The target is a type II toxin-antitoxin system PemK/MazF family toxin.

Target sequence: MRGEVFRLRASRGSRGHEQSGSRYAVVVQSDQLPLSTWVVAPTSTSARPASFRPEVAIGGVSTRVLAEQAAAVDPGRLGKSVGFLGFDEMHRVDAAMRIVFAL

Starting minibinder sequence: QGKRVRVRVTPEQLRVWIELLELNLKDPELAEKAKAYARRALERETGGSVTLEVPEEDVRAQRKALARGDASEAIRVQVRMFVRAFEPERALQ

Here is the predicted structure of the unmutated complex.
């Protein structure tokens, strides 16, 4: 569901993302998208700040949601759900997604 | 292909576009060109926005990628589209 947070599983052959320390993914797709395609934004505690990388708390730890790295992932790459972002946190993620992808 | 269209972007969107270019291309010289272009475009700001000329094919490709939920492709296309606003002849992926 939108705003749900999952652990990311290590992916075989994952080479394109220098944020390999990212441990979570936030579901950013609307419920109107096909369920067989999951669009998530990864998180990272070490990523550089940017105006489109809102800070959120996951498991009591502050991290950044990398809106510009949102991608479709195979559901098998998603581990256990660890809850949901709060309303204000998800609102800021939505705003980041809009400004990053707006025309 | 080759047709260019006018799009309106806000100063905030331009800052985001520069940040995205810096993160995705790792090309400081191109980033400086983008900043110079943005400064010139902002001198012509009207109604809180500036107008850029970009390839129509890139606008369509970005919309198509977003409609499919392919955000990483949408970002790749957005960065390419921005570069082509100030260097129309530059070849990028």
């Amino acid at each position: 569901m939108r705003g749900e947070v999952f652990r990311l599983r290590a992916s075989r052959g994952s080479r394109g993302h220098e944020q390999s320390g990212s441990r979570y993914a936030v579901v950013v797709q609307s419920d109107q998208l096909p369920l067989s395609t999951w669009v998530v934004a990864p998180t990272s505690t070490s990523a550089r700040p940017a105006s489109f990388r809102p800070e959120v708390a996951i498991g009591g730890v502050s991290t950044r949601v990398l809106a510009e790295q949102a991608a479709a992932v195979d559901p098998g790459r998603l581990g256990k759900s660890v809850g949901f972002l709060g309303f204000d946190e998800m609102h800021r993620v939505d705003a980041a997604m809009r400004i990053v992808f707006a025309l | 292909q080759g047709k260019r269209v006018r799009v309106r972007v806000t100063p905030e969107q331009l800052r985001v576009w520069i940040e995205l270019l810096e993160l995705n291309l790792k090309d400081p010289e191109l980033a400086e060109k983008a900043k110079a272009y943005a400064r010139r475009a902002l001198e012509r700001e009207t109604g809180g926005s500036v107008t850029l000329e970009v390839p129509e094919e890139d606008v369509r490709a970005q919309r198509k990628a977003l409609a499919r939920g392919d955000a990483s492709e949408a970002i790749r296309v957005q960065v390419r589209m921005f570069v082509r606003a100030f260097e129309p002849e530059r070849a990028l992926q």

All the structures and outcomes here are computed predictions, and none has been measured in the lab.

The first mutant combines L66P and A67T in the binder's third helix. The starting design has no reliable placement on the target, so neither old residue has contacts to report. The mutant scores below the start, which remains the working design, and its placement is also uncertain. Proline lacks the backbone NH that a helix uses for hydrogen bonding, so it may distort the fold, though its effect cannot be separated from the threonine's.

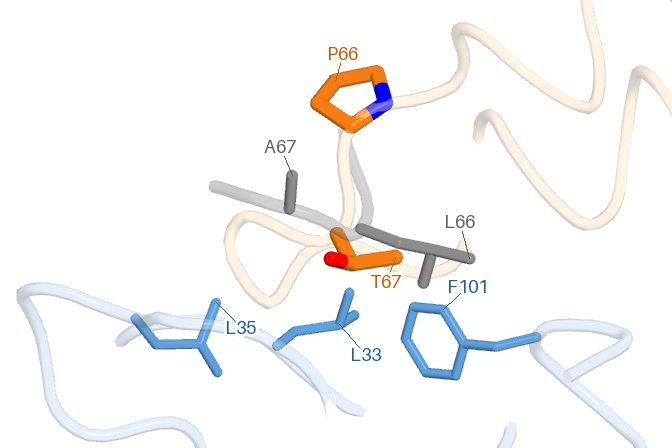
L66P and A67T are shown with target Leu33, Leu35 and Phe101, with old side chains in gray, new ones in orange and target residues in blue. Dashes in these pictures mark polar contacts in a single prediction; only those that persist from model to model count as bonds in the text.

E19D shortens an acidic side chain in the binder's first helix, where Glu19 likewise has no assignable partners. Predicted affinity is lower, and glutamate stays. No trustworthy complex emerges to explain this, although aspartate's shorter reach and poorer helix propensity are both plausible causes.

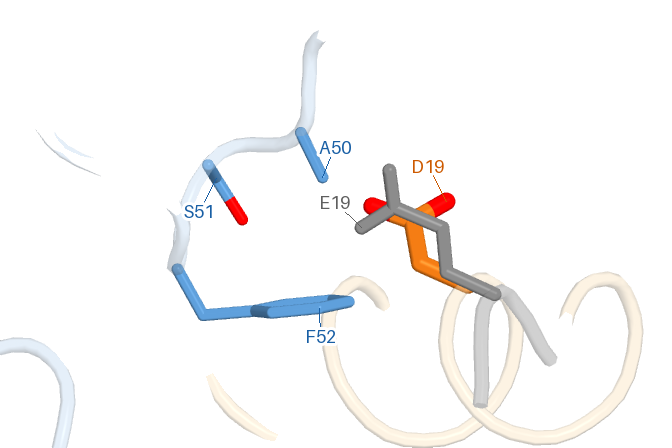
E19D is shown with target Ala50, Ser51 and Phe52.

The next mutant pairs V16A in the first helix with A71L in the fourth, shrinking one nonpolar side chain and enlarging another, neither with defined contacts so far. It is superior by the score and becomes the working design. The binder now has a well-defined position, with its Ala16 against target Phe52 and its Leu71 against target Ala70 and Phe101. Less bulk on one helix and more reach on the other may let both settle onto nonpolar surface, but this mutant alone cannot divide the credit.

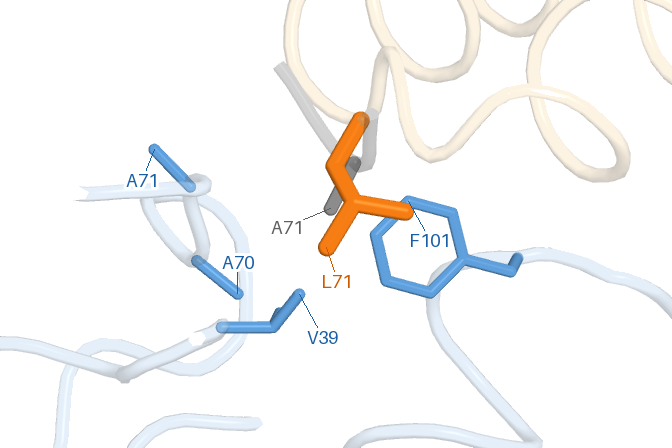
A71L is shown with target Val39, Ala70, Ala71 and Phe101.

W17F, E19D and I75N come together. Binder Trp17 only grazes target Ile99, Val100 and Ala102. Binder Glu19 lies against target Ala50 and Phe52 and hydrogen-bonds to both the backbone and side chain of Ser51, while binder Ile75, in the fourth helix, touches target Glu68, Val100 and Phe101. The combination is predicted to be damaging and is dropped. The model can no longer place the binder with confidence. Aspartate may fall short of target Ser51, and asparagine brings a polar amide to a largely nonpolar patch, so there is more than one suspect.

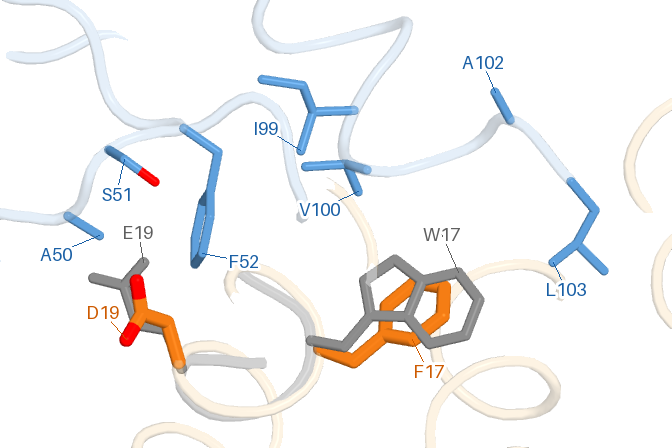
E19D and W17F are shown with target residues including Ser51, Phe52, Ile99 and Leu103.

A16Y and I75Y put tyrosines in place of binder Ala16, which touches target Phe52, and binder Ile75, which meets target Glu68, Val100 and Phe101. This mutant scores far below the working design and is discarded. It has no dependable binding geometry. Probably at least one ring is too large for a spot where the two proteins already meet closely.

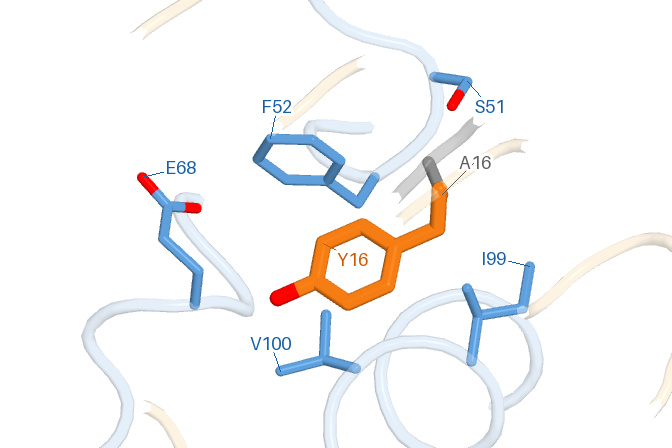
A16Y is shown with target Ser51, Phe52, Glu68, Ile99 and Val100.

Q13L and L23Y both alter the binder's first helix, where Gln13 rests on target Ile99 and Leu23 on target Phe52. The pair is predicted to bind more weakly, so neither is kept. The docking becomes uncertain, leaving no contacts to show whether the lost amide, the added ring or both are responsible.

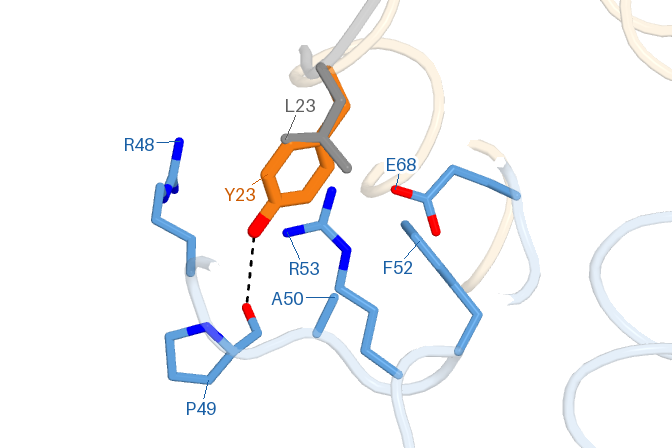
L23Y is shown with target residues including Arg48, Phe52, Arg53 and Glu68.

L71H replaces the binder leucine that sits against target Ala70 and Phe101. Predicted affinity is higher, and the substitution joins the working design. His71 keeps both partners and also reaches target Val39, while binder Gln13 gains a hydrogen bond to the backbone of target Ala102. The flat imidazole ring may fit this site better than a branched leucine, despite being more polar, and the new bond from another helix suggests a small adjustment in how the whole binder sits.

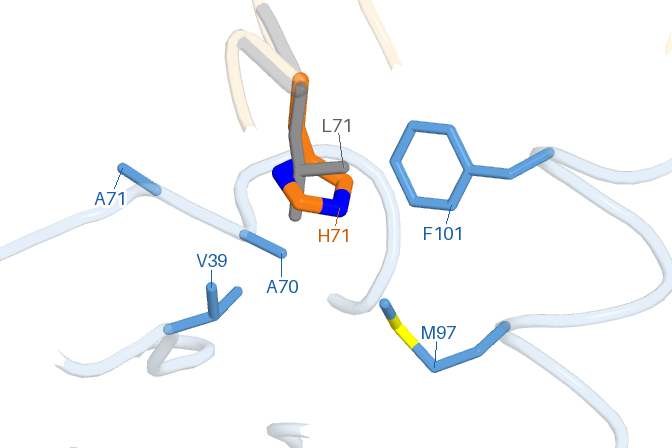
L71H is shown with target Val39, Ala70, Ala71, Met97 and Phe101.

Next come E12R, A16T and H71L. In the working design, binder Glu12 touches target Ile99, binder Ala16 touches target Phe52, and binder His71 meets target Val39, Ala70 and Phe101. The mutant is far inferior by the score and is set aside. Arg12 still contacts target Ile99, Thr16 touches both target Phe52 and Ile99, and Leu71 gives up target Val39. Elsewhere, the binder loses Gln13's hydrogen bond, Trp17's packing with target Leu103 and Glu19's packing with target Ser51. Returning to leucine presumably costs something, and threonine may push the first helix out of position.

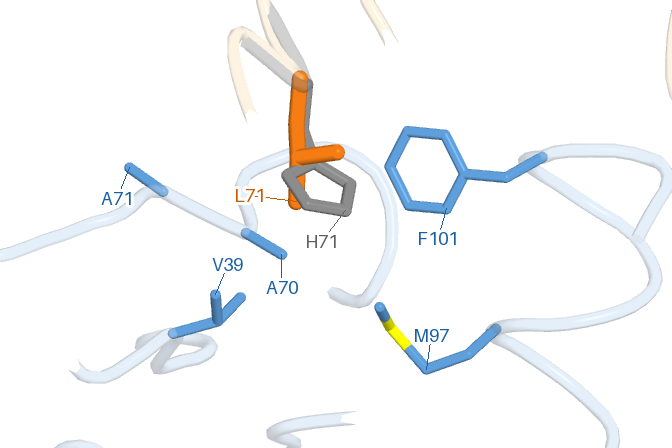
H71L is shown with target Val39, Ala70, Ala71, Met97 and Phe101.

A16T on its own changes only the binder alanine facing target Phe52. Predicted affinity is much lower, so alanine stays. This time the binder has no reliable placement. Threonine is thus enough for a large predicted loss, probably because its branched side chain both crowds the site and brings a hydroxyl against nonpolar surface.

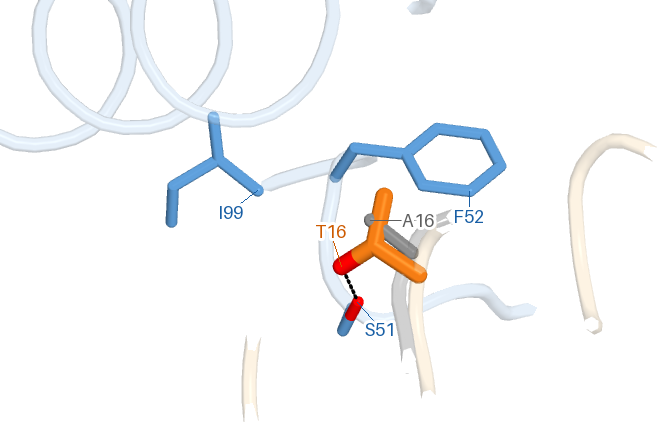
A16T is shown with target Ser51, Phe52 and Ile99.

A16S, L66H and I75W span three binder helices. Ala16 contacts target Phe52, Leu66 leans on target Phe101, and Ile75 touches target Glu68 and Phe101. The set is predicted to be severely damaging and is not carried forward. No convincing complex is found. Added polarity at positions 16 and 66 or tryptophan's bulk at 75 could each spoil the packing, so this is no verdict on serine alone.

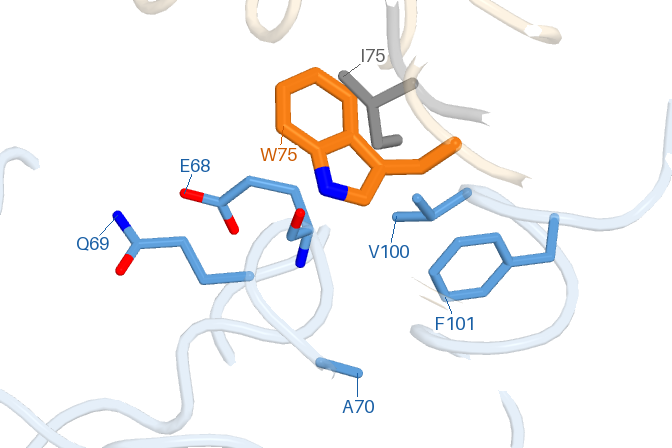
I75W is shown with target Glu68, Gln69, Ala70, Val100 and Phe101.

N24Y in the binder's first helix arrives with E73F and Q78S in the fourth. None of the old residues makes a consistent contact with the target. The mutant scores far above the working design and replaces it. Tyr24 lies against target Glu68 and hydrogen-bonds to it, whereas binder Phe73 and Ser78 still have no regular partner on the target. In addition, binder Leu23 now reaches target Arg48, and binder Gln62 bonds to the backbone of target Phe101. Tyrosine is the most obvious explanation, since it reaches farther than asparagine and its hydroxyl suits a carboxylate. It is never tested alone, however, and the other two substitutions could help by changing how the helices sit together.

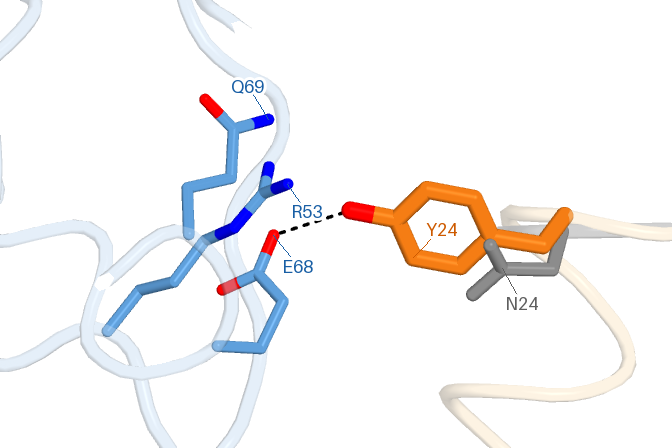
N24Y is shown with target Arg53, Glu68 and Gln69.

P88A removes a loop proline near the binder's C terminus that has no persistent target contact. The mutant is inferior by the score, and proline is retained. Ala88 does not engage the target either, although binder Tyr24 gains a hydrogen bond to target Gln69. The contacts do not explain the loss; perhaps proline's rigidity helps the binder hold its shape.

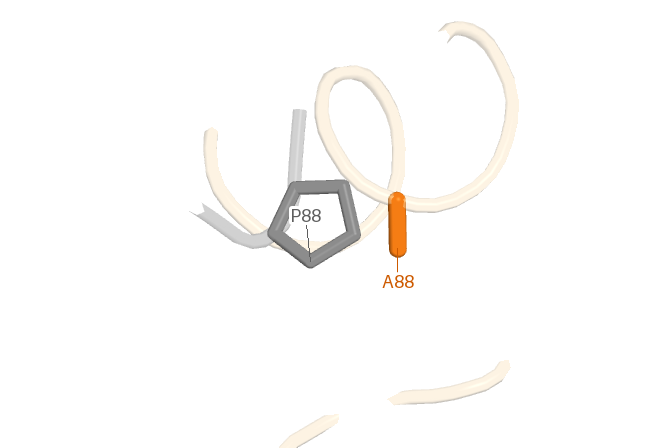
P88A is shown with no target residue near enough to draw.

L23E and A74M change binder Leu23, which lies against target Arg48 and Phe52, and binder Ala74, which touches target Phe101 from the fourth helix. This mutant is predicted to bind much more weakly and is rejected. Its position on the target is unresolved. Glutamate could in principle pair with the arginine, but it also puts a charge where leucine covered an aromatic ring. Methionine, meanwhile, may not fit the space that alanine occupied.

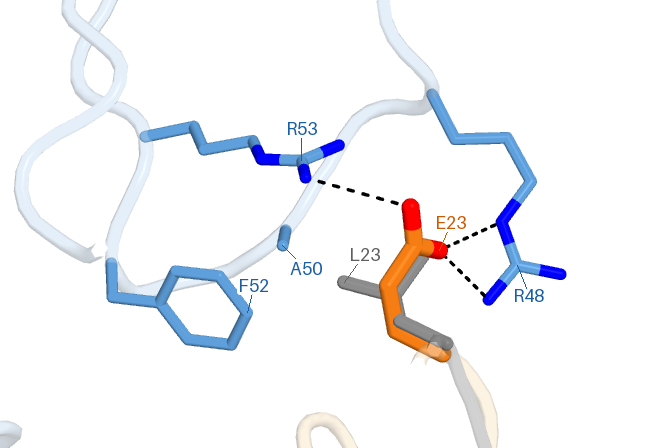
L23E is shown with target Arg48, Ala50, Phe52 and Arg53.

Another mutant carries Q13Y, I75N and R76Q. Binder Gln13 touches target Ile99 and bonds to the backbone of target Ala102, binder Ile75 contacts target Glu68 and Phe101, and binder Arg76 has no lasting partner on the target. Predicted affinity is far lower, leaving the working design as it is. Again the binder cannot be placed reliably. Losing the glutamine's hydrogen bond or the isoleucine's nonpolar packing is a reasonable guess at the cause. Both mutants containing I75N fare poorly, though each has other substitutions.

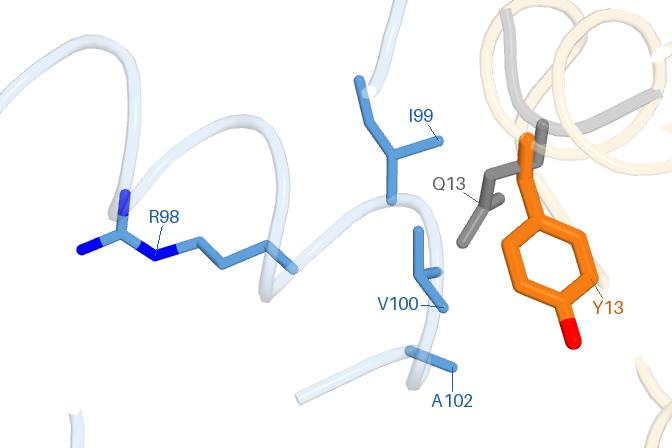
Q13Y is shown with target Arg98, Ile99, Val100 and Ala102.

A16V restores the starting valine where binder Ala16 meets target Phe52. It scores below the working design, which keeps alanine. Val16 touches target Ile99 and Val100 as well as Phe52, and binder Ile75 also picks up target Val100, but binder Gln62 loses its hydrogen bond to the backbone of target Phe101. The extra contacts may therefore reflect crowding that shifts the binder. Valine's smaller penalty compared with the similarly shaped threonine fits the idea that both bulk and polarity are costly here.

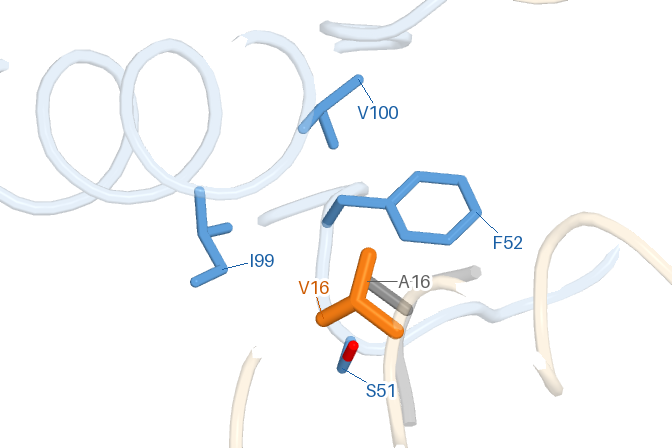
A16V is shown with target Ser51, Phe52, Ile99 and Val100.

T10S trims a methyl group from binder Thr10, a loop residue just ahead of the first helix with no stable target contact. It is predicted to be tolerated, scoring about the same, and is not adopted. Ser10 only brushes target Ile99, apparently too lightly to matter.

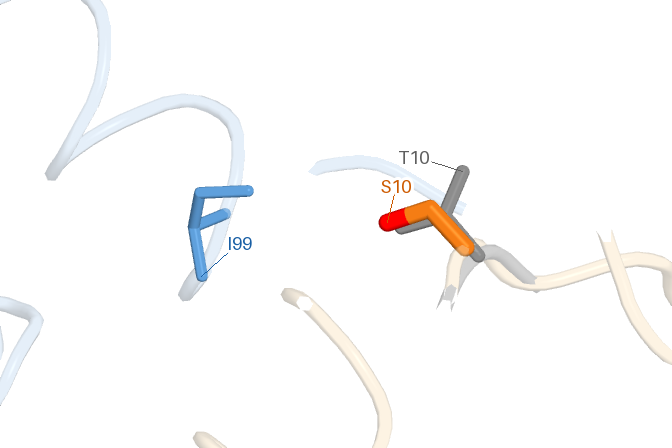
T10S is shown with target Ile99.

R76K exchanges one positive side chain for another in the binder's fourth helix, where Arg76 has no sustained contact with the target. Predicted affinity is essentially unchanged, and the working design keeps arginine. Lys76 makes no regular contact either, which is consistent with a conservative substitution outside the interface.

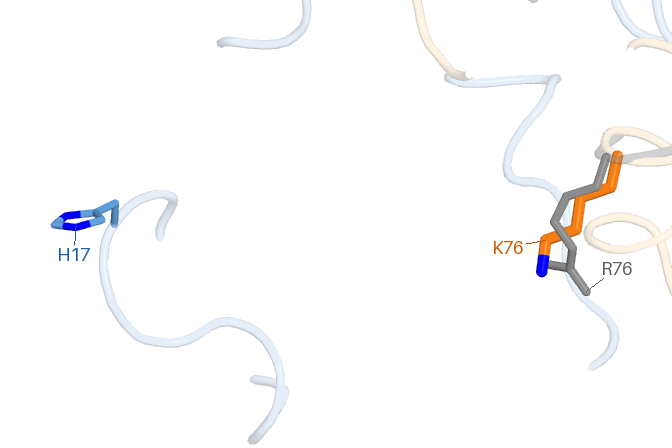
R76K is shown with target His17.

The best design overall is the one formed when N24Y, E73F and Q78S are added. Relative to the start, it carries V16A, N24Y, A71H, E73F and Q78S. It scores far above the starting design and has a confidently predicted interface.

Final sequence: QGKRVRVRVTPEQLRAWIELLELYLKDPELAEKAKAYARRALERETGGSVTLEVPEEDVRAQRKALARGDHSFAIRVSVRMFVRAFEPERALQ

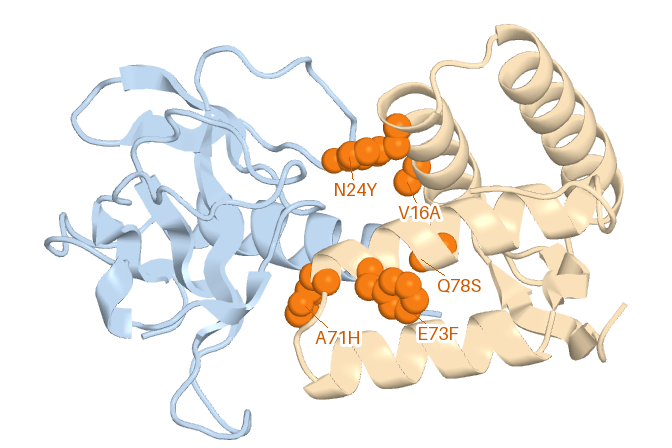
The whole final complex is shown with the target in pale blue, the binder in pale orange and the side chains that differ from the start as orange spheres.

For this target, the predictions favor a binder that covers two phenylalanines, target Phe52 and Phe101, with closely fitting side chains and places hydrogen bonds around them. On the binder's first helix, Ala16, Leu20 and Leu23 provide nonpolar cover for target Phe52, and the evidence for keeping position 16 small is especially direct. Along the same helix, the model favors a full-length glutamate at 19 for target Ser51, a glutamine at 13 for the backbone of target Ala102, and a tyrosine at 24 for target Glu68, though the tyrosine is only tested alongside binder Phe73 and Ser78.

Around target Phe101, the favored binder residues are nonpolar Leu66, small Ala74, aliphatic Ile75 and His71, which is preferred to leucine and also reaches target Val39 and Ala70. Binder Gln62 supplies a hydrogen bond to the target backbone there. Binder Trp17 and Met81 against target Leu103, and binder Glu12 against target Ile99, complete the interface.

The predictions argue against valine or threonine at binder position 16, aspartate at 19 and alanine in place of Pro88. With less certainty, because these substitutions come in groups, they also disfavor polar or large aromatic residues at 75, proline or histidine at 66, methionine at 74, and replacing binder Gln13 or Leu23. Conservative substitutions at 10 and 76 make little predicted difference.